The starting design is an 81-residue minibinder that sits against a VOC domain-containing protein, with a short strand paired to one of the target's strands and a helix lying across the neighbouring surface. Every structure here is computed, and any effect on binding is a prediction rather than a measurement.

Target sequence: MSLLNALEVVTLFVDEIDGAKAFYQKVFDPEVVYQDEVSCVLKFDGAMINLLHASQAPELVEPLPVAPVNSGARVLLTIKVADVDAVCASLEGRGVRLLNGPIDRPWGRRTAAFADPSGHVWEIAQELR

Starting design: RRLFTIDPDSLDDEDEEEIVKPFALRLMARIIRRLEASGANPEAIERLRAIAERFGRAPPNPDDFRRAREELEREYRAALQ

This is the structural model for those sequences.
Amino acid sequence: MSLLNALEVVTLFVDEIDGAKAFYQKVFDPEVVYQDEVSCVLKFDGAMINLLHASQAPELVEPLPVAPVNSGARVLLTIKVADVDAVCASLEGRGVRLLNGPIDRPWGRRTAAFADPSGHVWEIAQELR
Amino acid sequence: RRLFTIDPDSLDDEDEEEIVKPFALRLMARIIRRLEASGANPEAIERLRAIAERFGRAPPNPDDFRRAREELEREYRAALQ
């Protein structure tokens, strides 16, 4: 078994911490386990999401630059759900705009996607059959 | 205004406390760097380093986050004088 097999924290760089926190609370209603001026840590099952103000990102990823918000999608985070259509209706009722879906995919899932205010893309996915 | 908040009831065990602890330590490091750059009293900066070191070395304990915040806020205000 690999020594690198337990994802602990996914850090998402955000441009405005309070707005990002509000979006994640609206969408996921997670427990907020830690917060300071530049960081908001959200508890998910099996991992934590750290919303980190982008000003704090360069020291973490140097020598690579930190991508601006309009750089397009390079990461997709998937959450398995029991009923994608019900979740989509709920999200739209809360003002979350879908990027695509819900749609049946040829790989046996029904999926929909949306983005947070900083452009991080989430997918909700249901096993078909 | 508090420098950080934490909900210790949301942390299920010592492993989760160890996951969250580095975020508070990074805040402490950031505060110290800010004070050094502004020319704050070196003795005040050393007291802040001692708080960070003590907090970092302590085994996981729900009260450690609250106590560290209180000590840090007190010493940070004193260093700004």

Binder Thr5 and Asp7 make backbone hydrogen bonds with target Gln35 and Val33. In the following loop, Ser10 and Asp12 engage target Lys43. The binder's first helix adds a salt bridge from Glu16 to that lysine and lays Ile19, Val20, Phe23 and Ala24 over a largely hydrophobic patch including target Val9, Tyr34, Val41 and Met48. Further along, binder Arg30 and Arg33 pair with target Asp36 and Glu59. All substitutions below are in the binder.

The first trial, p.Asp15Arg, ranks higher than the start and becomes the working design. Neither side chain at this first-helix position holds a contact with the target. Elsewhere, binder Ser10 gains packing against target Val33, while Ala24 eases away from target Tyr34. Reversing a charge in this very acidic stretch may relieve repulsion, though the contacts do not establish a cause.

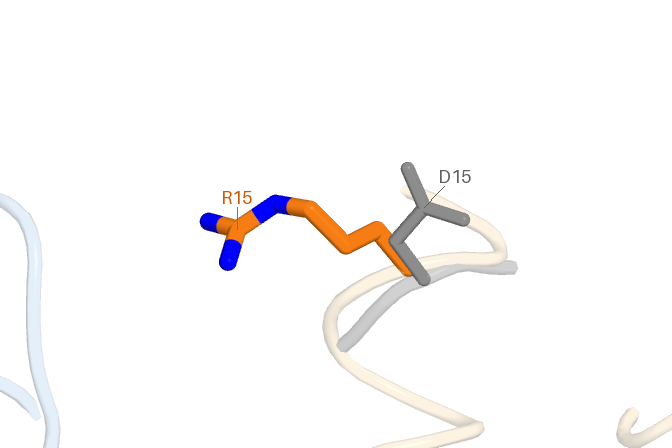
Close-up of p.Asp15Arg, with the old side chain gray and the new one orange; target residues, blue in these close-ups, are too distant to appear here. Each close-up shows one of several predicted models, with close polar atoms joined by dashes; only those that persist from model to model count as bonds in the text.

Next, p.Phe23Tyr is predicted to impair binding. Phenylalanine packs against target Val9, Tyr34, Val41 and Asn50, and its backbone hydrogen-bonds to Tyr34. Tyrosine keeps all of this except Val9, and binder Arg33 loses its salt bridge to target Glu59. The added hydroxyl probably suits this mostly nonpolar site poorly, and Phe23 stays.

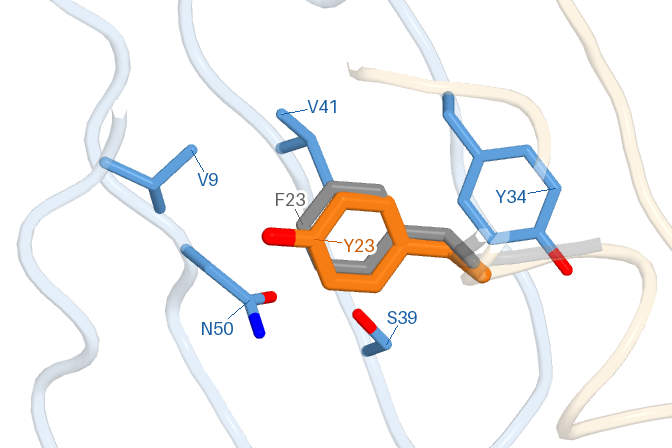
p.Phe23Tyr among target Val9, Tyr34, Ser39, Val41 and Asn50.

At the same position, p.Phe23Met ranks lower than the working design. Methionine reaches the same target residues as phenylalanine, so touching them is apparently not enough. A flexible chain may fill the site less well than a rigid, flat ring.

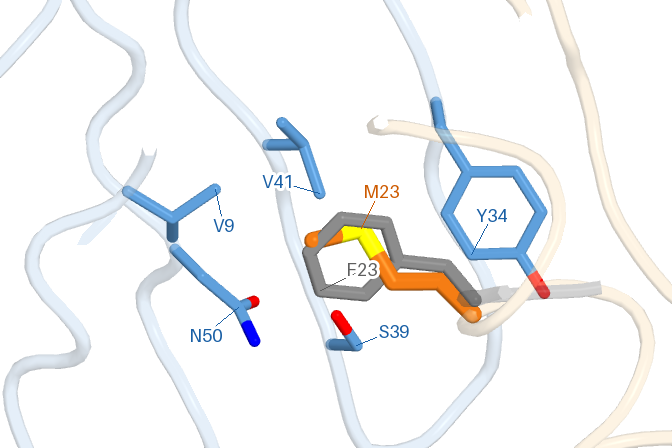
p.Phe23Met with target Val9, Tyr34, Ser39, Val41 and Asn50.

Pairing p.Ser10Gln with p.Ala24Phe makes the design much less likely to bind, by the model. Serine lies against target Glu31 and Val33 and hydrogen-bonds through its backbone to Lys43, whereas glutamine only grazes them. Phe24 does reach target Tyr34, but binder Phe4 loses its own contact with that ring, and the bridge to target Glu59 goes. Either larger side chain could be disturbing the fit.

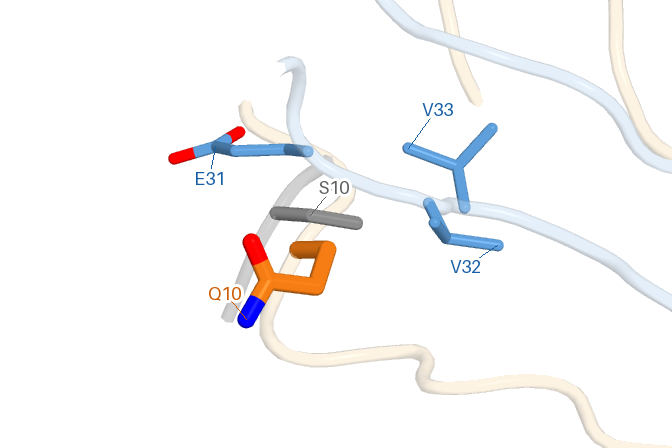
p.Ser10Gln beside target Glu31, Val32 and Val33.

The trial of p.Glu16Arg with p.Leu27Val ranks far lower, and the model cannot place the binder reliably. In the working design, Glu16 pairs with target Lys43 and touches Met48, while Leu27 rests on target Asp36. Putting a positive charge beside the lysine is a plausible cause, but the shorter side chain at 27 may contribute.

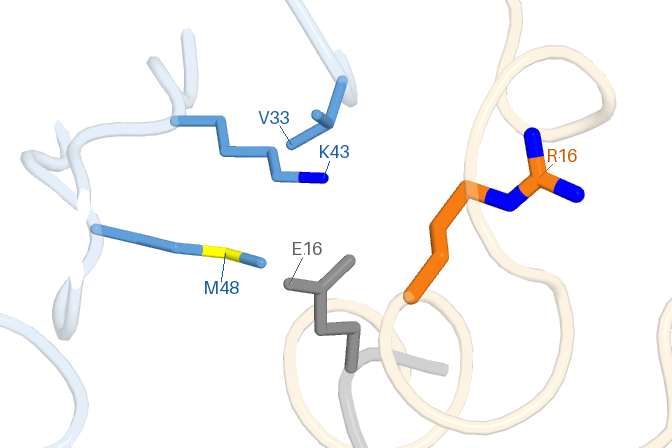
p.Glu16Arg near target Val33, Lys43 and Met48, with the variant overlaid on the earlier design's pose.

On its own, p.Ala24Trp is expected to reduce affinity sharply. Tryptophan packs against target Tyr34, which alanine scarcely reaches, and binder Ser10 loses contact with target Val33. The contacts alone do not account for so large a drop; the bulky ring may crowd the helix against the target.

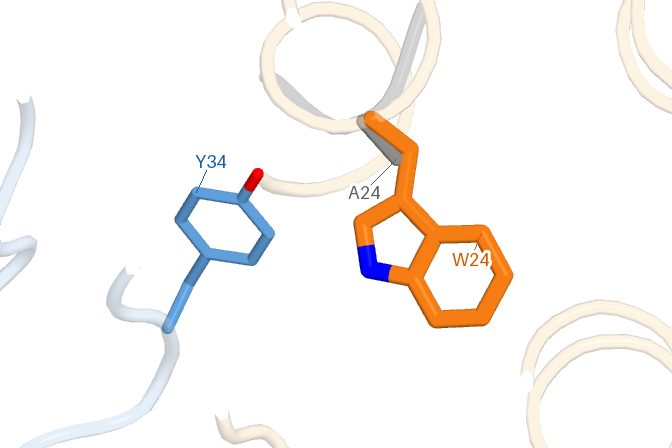
p.Ala24Trp next to target Tyr34.

With p.Thr5Ser, the ranking is essentially unchanged, and the working design keeps threonine. Both residues make the same backbone hydrogen bond to target Gln35. Strand pairing uses main-chain atoms, which probably explains why the methyl group matters little.

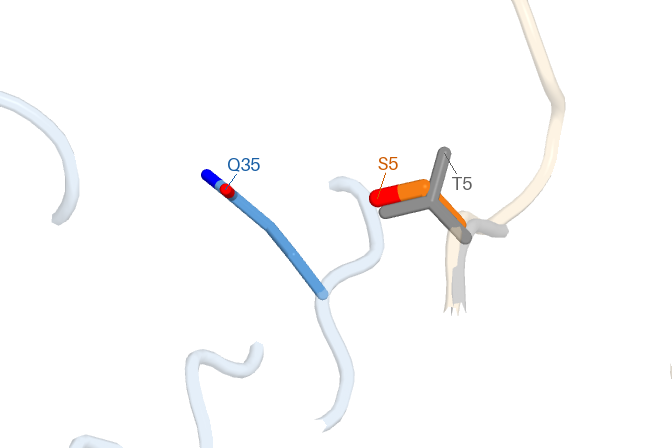
p.Thr5Ser alongside target Gln35.

The substitution p.Ala24Val is predicted to improve binding and joins the working design. Valine turns a marginal contact with target Tyr34 into steady packing. Binder Ser10 loses target Val33 here as it does with tryptophan, so that loss does not separate the outcomes. The likely difference is size: there seems to be room for a small branched side chain, but not for a large ring.

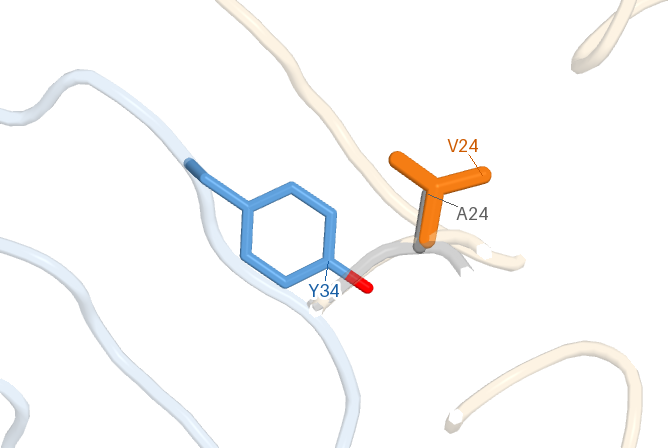
p.Ala24Val against target Tyr34.

Together, p.Asp7Asn and p.Asp12Met rank lower. The backbone bond from position 7 to target Val33 fades to a glancing contact, and methionine cannot replace the salt bridge from Asp12 to target Lys43. Binder Ser10 and Leu11 also let go of the target, suggesting that the whole loop loosens. This trial cannot apportion the loss between the substitutions.

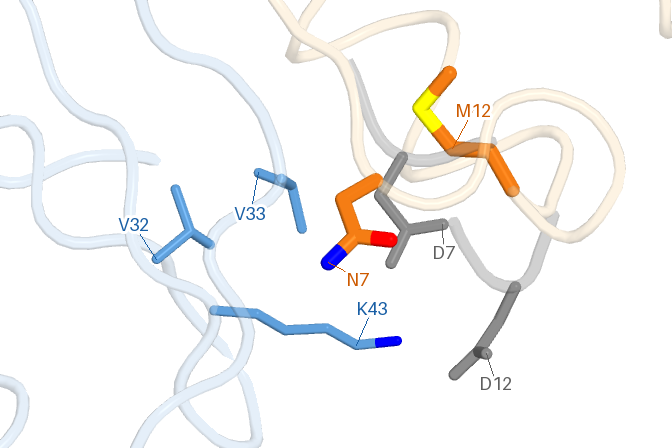
p.Asp7Asn and p.Asp12Met with target Val32, Val33 and Lys43.

In the binder's second helix, p.Phe55Leu is predicted to impair binding severely. Neither residue has a lasting target contact, and the only interface change is added packing of binder Ile6 on target Tyr34, which does not explain the result. Phe55 may support the binder's own fold.

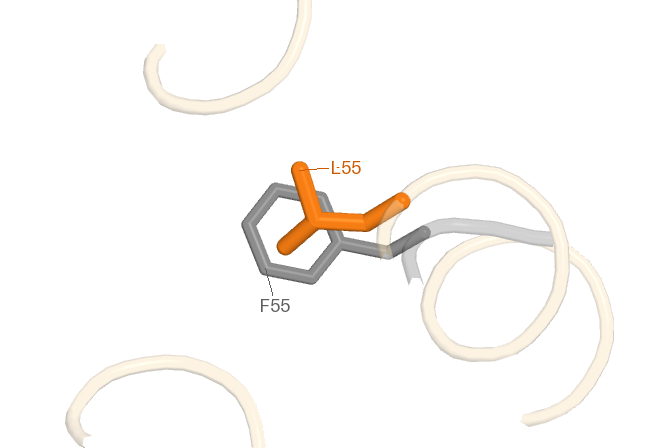
p.Phe55Leu, with no target residue near enough to draw.

Combining p.Ile6Ser, p.Glu16Ile and p.Arg30Lys ranks far lower and leaves no dependable docked structure. In the working design, Ile6 brushes target Val33 and Tyr34, Glu16 pairs with target Lys43, and Arg30 bridges to target Asp36 and Glu37. Isoleucine cannot form a salt bridge, and lysine lacks arginine's broad hydrogen-bonding group. Both trials that remove Glu16 lose the pose, which suggests it matters, although neither isolates it.

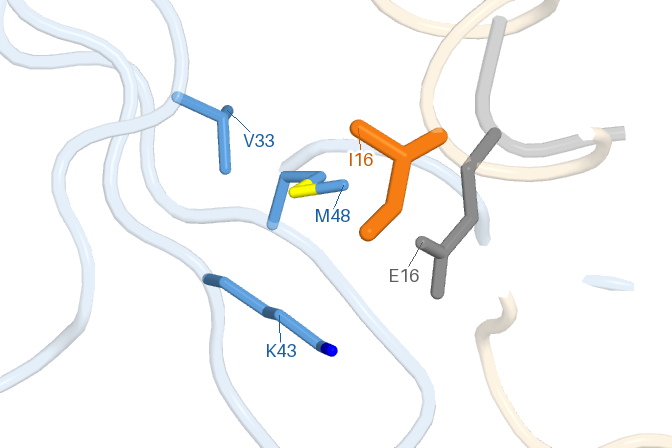
p.Glu16Ile near target Val33, Lys43 and Met48.

A design carrying p.Phe23Met, p.Arg26Asn and p.Arg34Lys is less likely to bind, by the model. Met23 now packs only against target Tyr34 and Val41, and Asn26 gives up arginine's faint contact with target Asn50. Target Glu37 loses its salt bridges to both position 34 and binder Arg30. Since methionine at 23 already ranks lower alone, the cost of the other substitutions is uncertain.

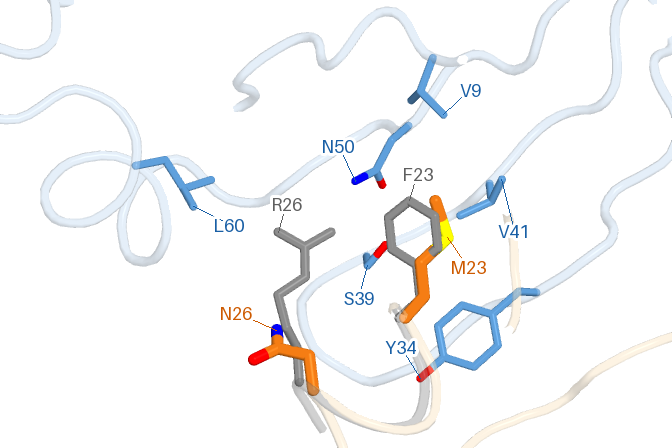
p.Phe23Met and p.Arg26Asn with target Val9, Tyr34, Ser39, Val41, Asn50 and Leu60.

Tested singly, p.Asp12Met is expected to reduce affinity. The salt bridge to target Lys43 gives way to a slight touch on Val33. Binder Ser10 again loses its backbone bond to the lysine, and Leu11 its packing on target Val33. The aspartate therefore seems to hold the surrounding loop in place, and its removal could account for the earlier paired result.

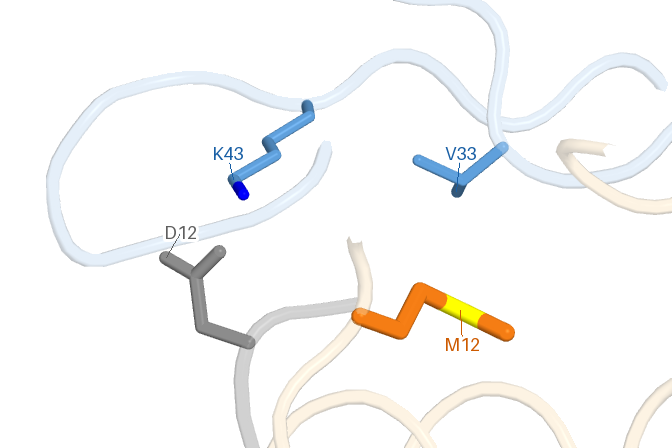
p.Asp12Met between target Val33 and Lys43.

Back on the first helix, p.Phe23Trp ranks far below the working design. Tryptophan keeps the contacts with target Tyr34, Val41 and Asn50 but, like tyrosine, loses Val9. Both larger aromatics apparently fail to sit as phenylalanine does, pointing to a site with a strict shape requirement.

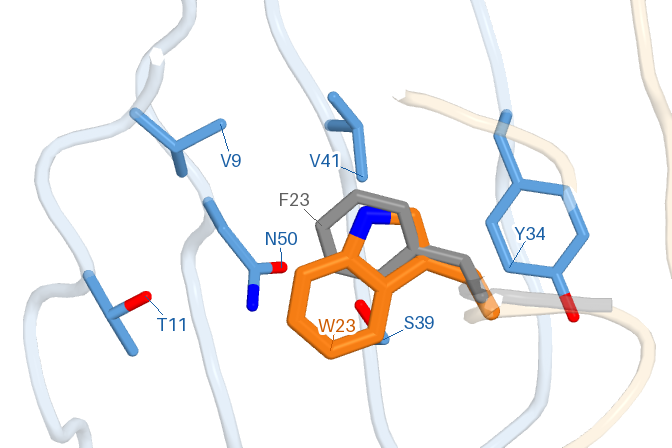
p.Phe23Trp among target Val9, Thr11, Tyr34, Ser39, Val41 and Asn50.

The set of p.Ile6Val, p.Asp7Asn and p.Ser10Ala is expected to enhance affinity, and all are carried forward. Val6 packs on target Tyr34, which isoleucine only skims, and Asn7 retains the backbone bond to target Val33. Ala10 keeps serine's contacts with target Glu31 and Lys43 and adds Val33. Elsewhere, binder Arg26 gains target Leu60, while Arg30 loses target Glu37. The compact side chains may let the strand and loop settle closer, but no single substitution can be credited.

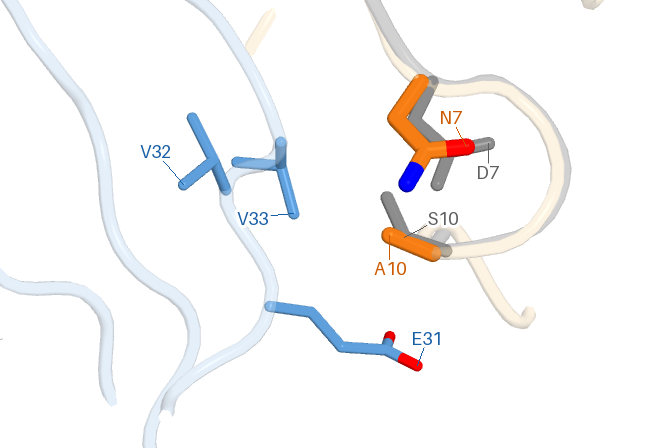
p.Ser10Ala and p.Asp7Asn beside target Glu31, Val32 and Val33.

With p.Pro8Thr and p.Leu27Asn, the design ranks higher, and both enter the working design. Asparagine keeps leucine's packing on target Asp36 and adds a hydrogen bond, a natural match for a carboxylate. Position 8 has no steady target contact before or after. Its neighbour Asn7, however, gains a hydrogen bond to the backbone of target Val32 and packs on Val33, which Ala10 releases. Replacing proline may free the loop to adjust, so either substitution could be responsible.

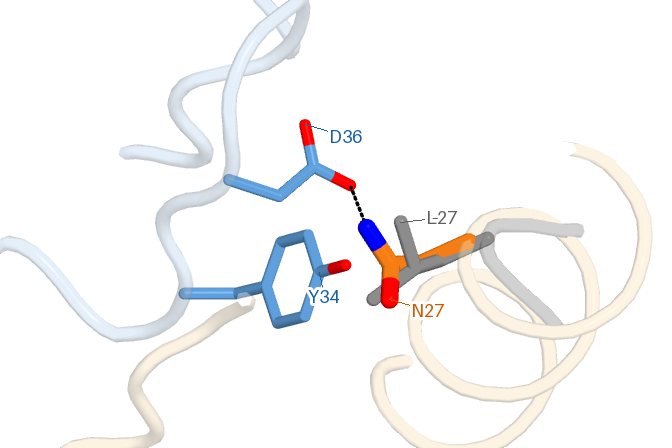
p.Leu27Asn with target Tyr34 and Asp36.

This last design is the best overall, ranking far above the start with a confidently predicted interface. It carries p.Ile6Val, p.Asp7Asn, p.Pro8Thr, p.Ser10Ala, p.Asp15Arg, p.Ala24Val and p.Leu27Asn.

Final design: RRLFTVNTDALDDEREEEIVKPFVLRNMARIIRRLEASGANPEAIERLRAIAERFGRAPPNPDDFRRAREELEREYRAALQ

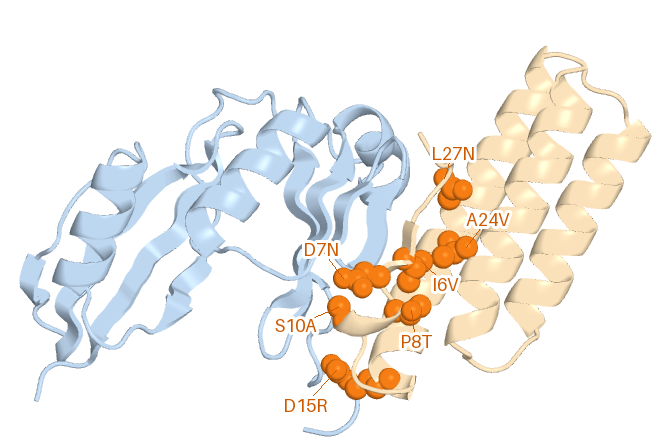
The final complex, with the target pale blue, the binder pale orange and side chains that differ from the start as orange spheres.

For this target, the predictions favor a binder strand paired through positions 5 and 7 with target Gln35 and Val33, plus closely fitted hydrophobic packing around target Tyr34 and Met48. Binder Phe4, Val6, Ile19, Val20, Phe23 and Val24 supply that packing. Position 23 does best with phenylalanine, ahead of tyrosine, methionine and tryptophan, and position 24 with valine rather than a large aromatic. Threonine and serine serve equally at position 5.

Around this core, the predictions favor acidic residues at binder positions 12 and 16 facing target Lys43, and Asn27, Arg30 and Arg34 facing target Asp36 and Glu37. Asn7 and a small residue at 10 also feature in the best design. Of these, only Asp12 is tested alone, so the rest are less certain. Away from the interface, Arg15 and Phe55 are preferred. The changes to avoid are stripping the acids from around target Lys43, adding bulk at binder positions 23 and 24, and assuming that a residue is free to change because it does not touch the target.